# Interface substitutions in a nanobody designed against a Nitrincola DUF3108 protein

The starting design was a 119-residue nanobody (VHH) that sat across strands and loops of a DUF3108 domain-containing protein from Nitrincola. All structures and binding effects were computed, not measured. Residues are numbered sequentially along each chain, not by an antibody scheme.

Target sequence: MFKLTLVTLFTAGLLGTSSLQANQSESKTPDQVMHLYGDTLVFDVLRSGRTIGTHRLDFSEEQGMLRVDVEMDLNIRFMALFSYQYRYLASEWWSNGQLQRLDVRIDDDGDLTELSAQREGDYIHLVQGSQSRQIPAELLTTNHWNVALLSQSAVLNTLTGEISQLAVEFLGDATAPAGGKEVPVRQYRLGGELEDTDTWYDDQGRWLGMEFSARDDSRIRLINRTIGGQGE

Starting design: QLQLVESGGGLVQPGGSLRLSCEASGFPVSKMYDYWYRQAPGKQRELVAFISKGGSTNYADSVKGRFTISRDNAKNTVYLQMNSLRPEDTAIYYCVTVEATLFLILEYWGKGTPVTVSS

The binder's CDR3 supplied much of the interface: Leu102 hydrogen-bonded through its backbone to target Tyr84, Phe103 rested on target Phe212 and Ile220, and Ile105 lay against target Arg47, Ile76 and Phe78. Binder Tyr35, Tyr37, Val96 and Glu107 gathered around Met79 in a hydrophobic target loop, while Lys53 of CDR2 formed salt bridges with target Asp109 and Asp111.

## 1. L104S

The first trial tested L104S, and predicted binding rose sharply. Binder Leu104 had leaned on target Arg215 and Asp216, whereas serine hydrogen-bonded to the Asp216 backbone. Binder Phe103 also gained a backbone hydrogen bond to target Arg47. A small polar side chain probably suited this charged loop better than leucine did. The variant became the current lead.

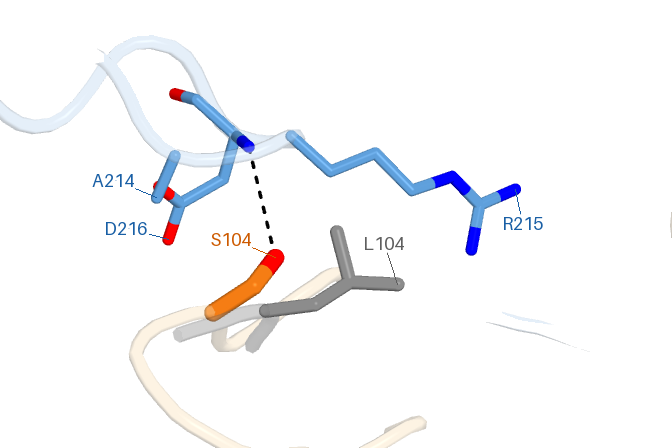
L104S beside target Ala214, Arg215 and Asp216, with the old side chain gray, the new one orange and target residues blue. Throughout, dashed lines are the polar contacts of just the one model drawn; the text counts only contacts that most of the models share.

## 2. K53R

With K53R introduced, predicted affinity held about steady. Arginine kept the salt bridge to target Asp111 but exchanged the one to Asp109 for a hydrogen bond to the Asp108 backbone. Either positive side chain apparently served this acidic patch, and the current lead kept lysine.

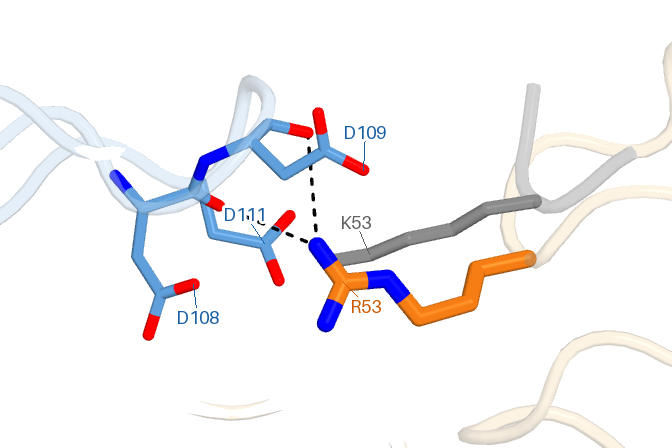
K53R near target Asp108, Asp109 and Asp111.

## 3. Y33R+S104L

Once Y33R+S104L was made, the modeled interaction was severely undermined. Binder Tyr33 had touched target Phe78 and Phe82 and hydrogen-bonded to Asp109. Arginine formed a salt bridge with that aspartate but lost the Phe82 contact, while binder Leu104 gave up serine's hydrogen bond to target Asp216. Given trial 1, the leucine could explain much of the decline, leaving arginine's effect uncertain. Neither substitution was kept.

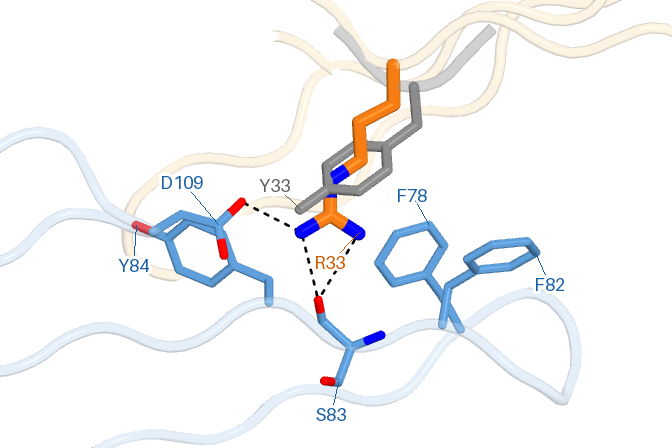
Y33R among target Phe78, Phe82, Ser83 and Asp109.

## 4. Y35R+F103P

When Y35R+F103P was modeled, the complex was greatly destabilized, and the pair was discarded. The variant could not be placed reliably, so its contacts were unknown. In the current lead, Tyr35 lay against target Met79 and Phe82, and Phe103 nestled among target Met72, Leu74, Phe212 and Ile220. Either a charge beside the hydrophobic loop or the loss of the phenyl ring could have been costly. Proline also lacks the amide hydrogen that a backbone needs to donate a hydrogen bond.

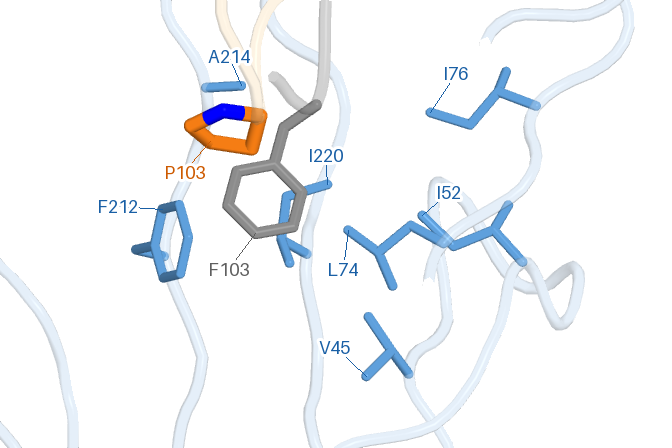
F103P with target Ile52, Leu74, Phe212 and Ile220.

## 5. L102V+E107Y

The predicted grip of the L102V+E107Y variant neither tightened nor loosened appreciably. Binder Val102 retained the backbone hydrogen bond to target Tyr84 and the contact with Tyr86, as might be expected of another aliphatic residue. Binder Tyr107 settled against target Met79, which glutamate had only grazed in the current lead. The added contact brought no net benefit, and the pair was not adopted.

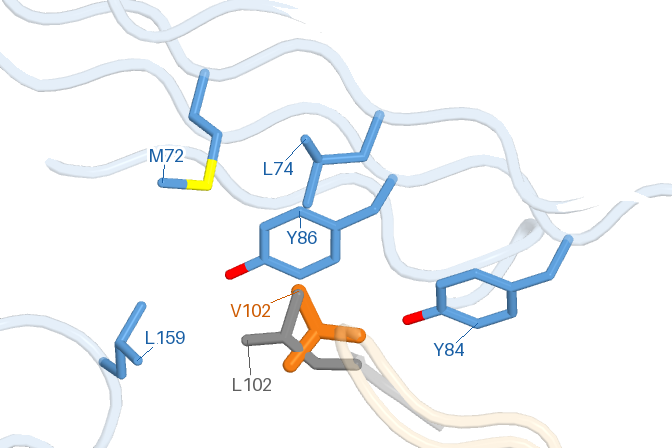
L102V beside target Tyr84 and Tyr86.

## 6. I51V+E107D

In the I51V+E107D variant, the predicted interaction was strengthened. The shorter binder Asp107 made fuller contact with target Met79, whereas neither residue at binder position 51 touched the target consistently. This suggested a role for aspartate, although the substitutions were not separated, and tyrosine had reached the same methionine without a net gain. Both entered the current lead.

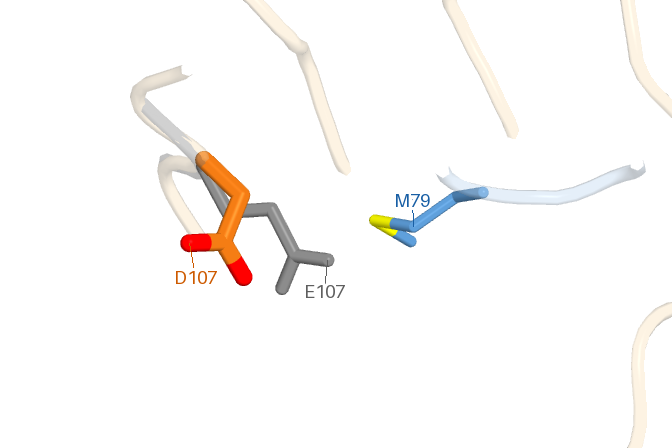
E107D next to target Met79.

## 7. S52V+T101V

This trial tested S52V+T101V, and predicted binding dropped. Binder position 52 still met target Phe82, and position 101 still only brushed target Tyr84 and Arg215. Binder Ser104 even gained hydrogen bonds, so the contacts did not explain the result. Both substitutions removed a hydroxyl, which may have been better suited to partly exposed sites. The current lead was retained.

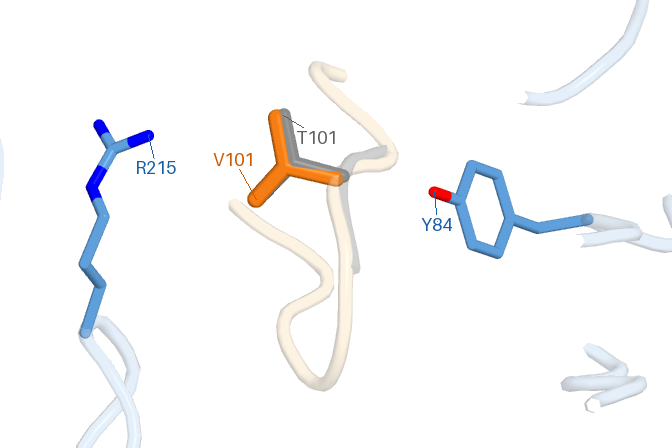
T101V near target Tyr84 and Arg215.

## 8. V51I+L106A

With V51I+L106A introduced, computed affinity fell, and the pair was set aside. Binder Leu106 had rested against target Asp216, a contact that the shorter alanine did not sustain. Binder position 51 again made no lasting contact. Truncating the leucine was the more direct explanation, though an indirect effect of isoleucine could not be excluded.

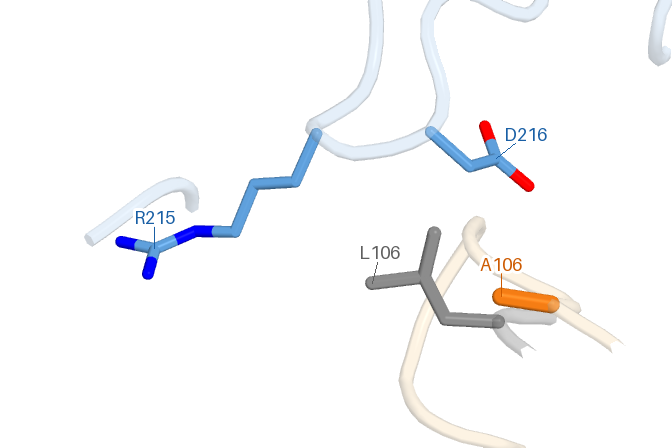
L106A near target Arg215 and Asp216.

## 9. S104L+L106S

Once S104L+L106S was made, the predicted interaction was badly undermined. Binder Leu104 lost serine's hydrogen bond to target Asp216, and Ser106 no longer held against that aspartate. Binder Phe103 also lost its backbone bond to target Arg47 and its contacts with Met72 and Leu74. Together with trial 1, this suggested that Ser104 helped seat its aromatic neighbor. Neither change was carried forward.

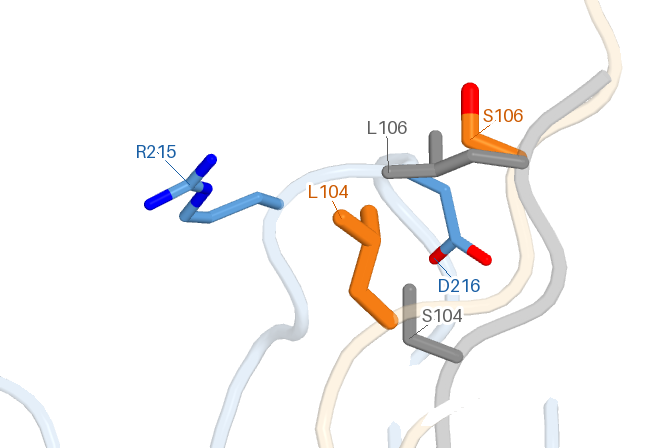
S104L+L106S alongside target Arg215 and Asp216.

## 10. F50G+V51I

When F50G+V51I was modeled, the complex was stabilized. Binder Phe50 had pressed on target Ala80 and Phe82, whereas Gly50 and Ile51 only skimmed that loop. Binder Tyr35, however, gained a hydrogen bond to the target Ala80 backbone, and both Tyr35 and Asn58 now reached target Leu81. Removing the ring plausibly let the loop settle closer, although glycine was not tested alone. This variant became the current lead, restoring the original Ile51.

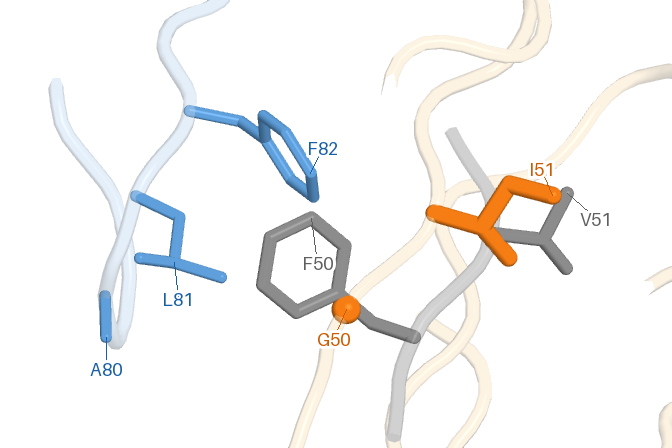
F50G+V51I facing target Ala80, Leu81 and Phe82.

## 11. N58Y

The modeled grip of the N58Y variant was essentially unchanged. Binder Tyr58 contacted target Leu81 as asparagine had, while binder Tyr35 lost its hydrogen bond to target Ala80. The larger side chain offered no evident advantage, and asparagine stayed.

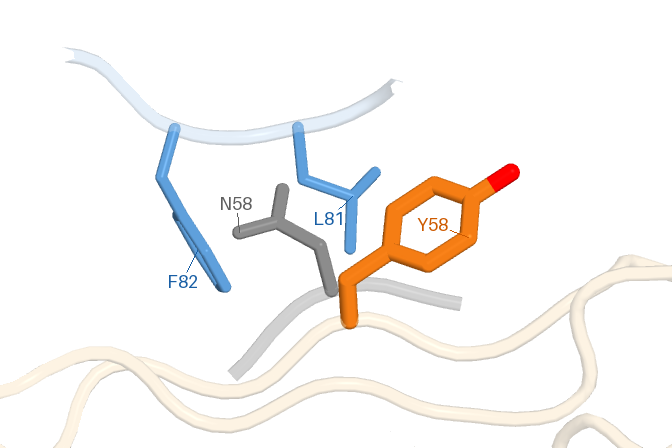
N58Y beside target Leu81 and Phe82.

## 12. I105L

In the I105L variant, the predicted interaction was weakened. Leucine kept the contacts with target Arg47, Ile76 and Phe78 and the backbone bond to Asp216. The bond from binder Tyr35 to target Ala80 disappeared, but trial 11 had tolerated that loss, so the contacts left the decline unexplained. Isoleucine, whose branching may have fitted better, was retained.

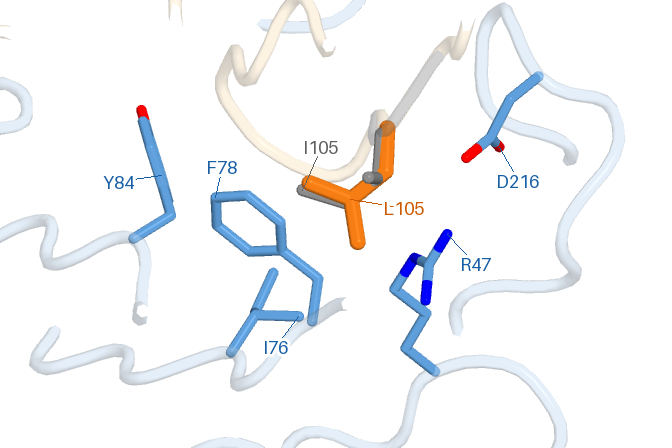
I105L among target Arg47, Ile76, Phe78 and Asp216.

## 13. V98F

This trial tested V98F, and predicted binding dropped steeply. Phenylalanine still met target Phe78 and Met79, but binder Val96 lost contact with that methionine and binder Tyr35 lost its bond to target Ala80. The ring probably crowded a site that suited valine, shifting the target loop. The current lead kept Val98.

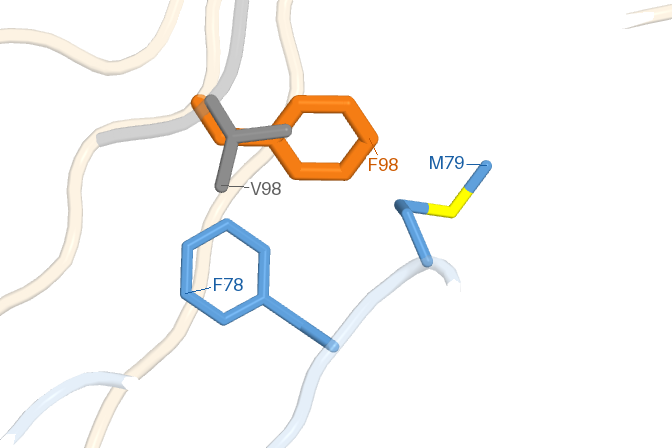
V98F against target Phe78 and Met79.

## 14. Y33L+S52M

With Y33L+S52M introduced, predicted affinity fell far below that of the current lead, and the pair was rejected. No dependable binding geometry emerged. Leucine could not supply the side-chain hydrogen bond from binder Tyr33 to target Asp109, and methionine may have crowded target Phe82, but their effects could not be separated.

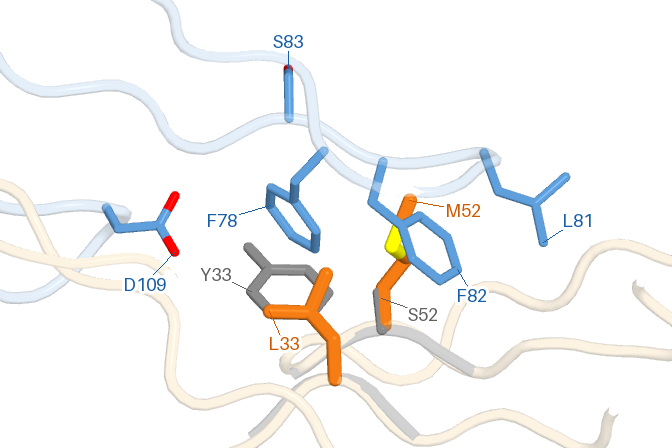
Y33L+S52M laid onto the earlier design's pose, near target Phe78, Phe82 and Asp109.

## The final design and what the target favors

The best design came from trial 10. It differed from the start by F50G+L104S+E107D and was predicted to bind far better, with a confidently modeled interface.

Final sequence: QLQLVESGGGLVQPGGSLRLSCEASGFPVSKMYDYWYRQAPGKQRELVAGISKGGSTNYADSVKGRFTISRDNAKNTVYLQMNSLRPEDTAIYYCVTVEATLFSILDYWGKGTPVTVSS

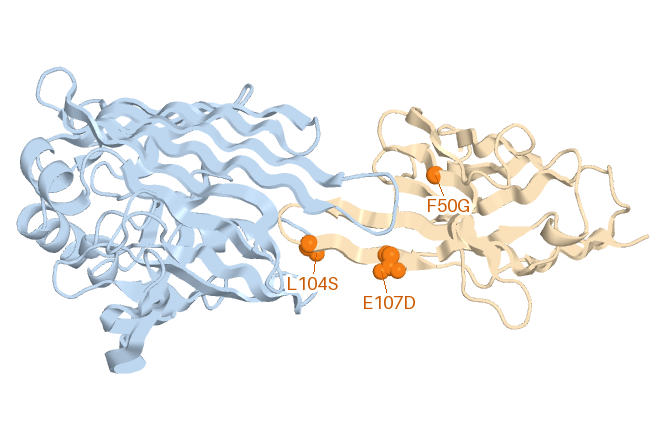
The final complex, with the target pale blue, the binder pale orange and the side chains that differ from the start as orange spheres.

The predictions favored a CDR3 that placed aromatic Phe103 among the target's hydrophobic strand residues and Ile105 against target Ile76 and Phe78. Beside target Asp216, they preferred small, polar Ser104 and probably a full-sized Leu106. Binder position 102 appeared to accept leucine or valine, and position 53 accepted lysine or arginine opposite the acidic patch.

Around the target loop from Phe78 to Phe82, the favored binder combined Tyr33 and Tyr35, which offered both rings and hydrogen bonds, with compact Val98, Gly50 and Asp107. Of these, only position 98 was tested alone. The predictions argued against leucine at binder positions 104 and 105 and a bulky ring at 98. Less decisively, because the substitutions came in pairs, they also disfavored hydrophobic replacements for Ser52 and the loss of the aromatic residues at 33, 35 and 103.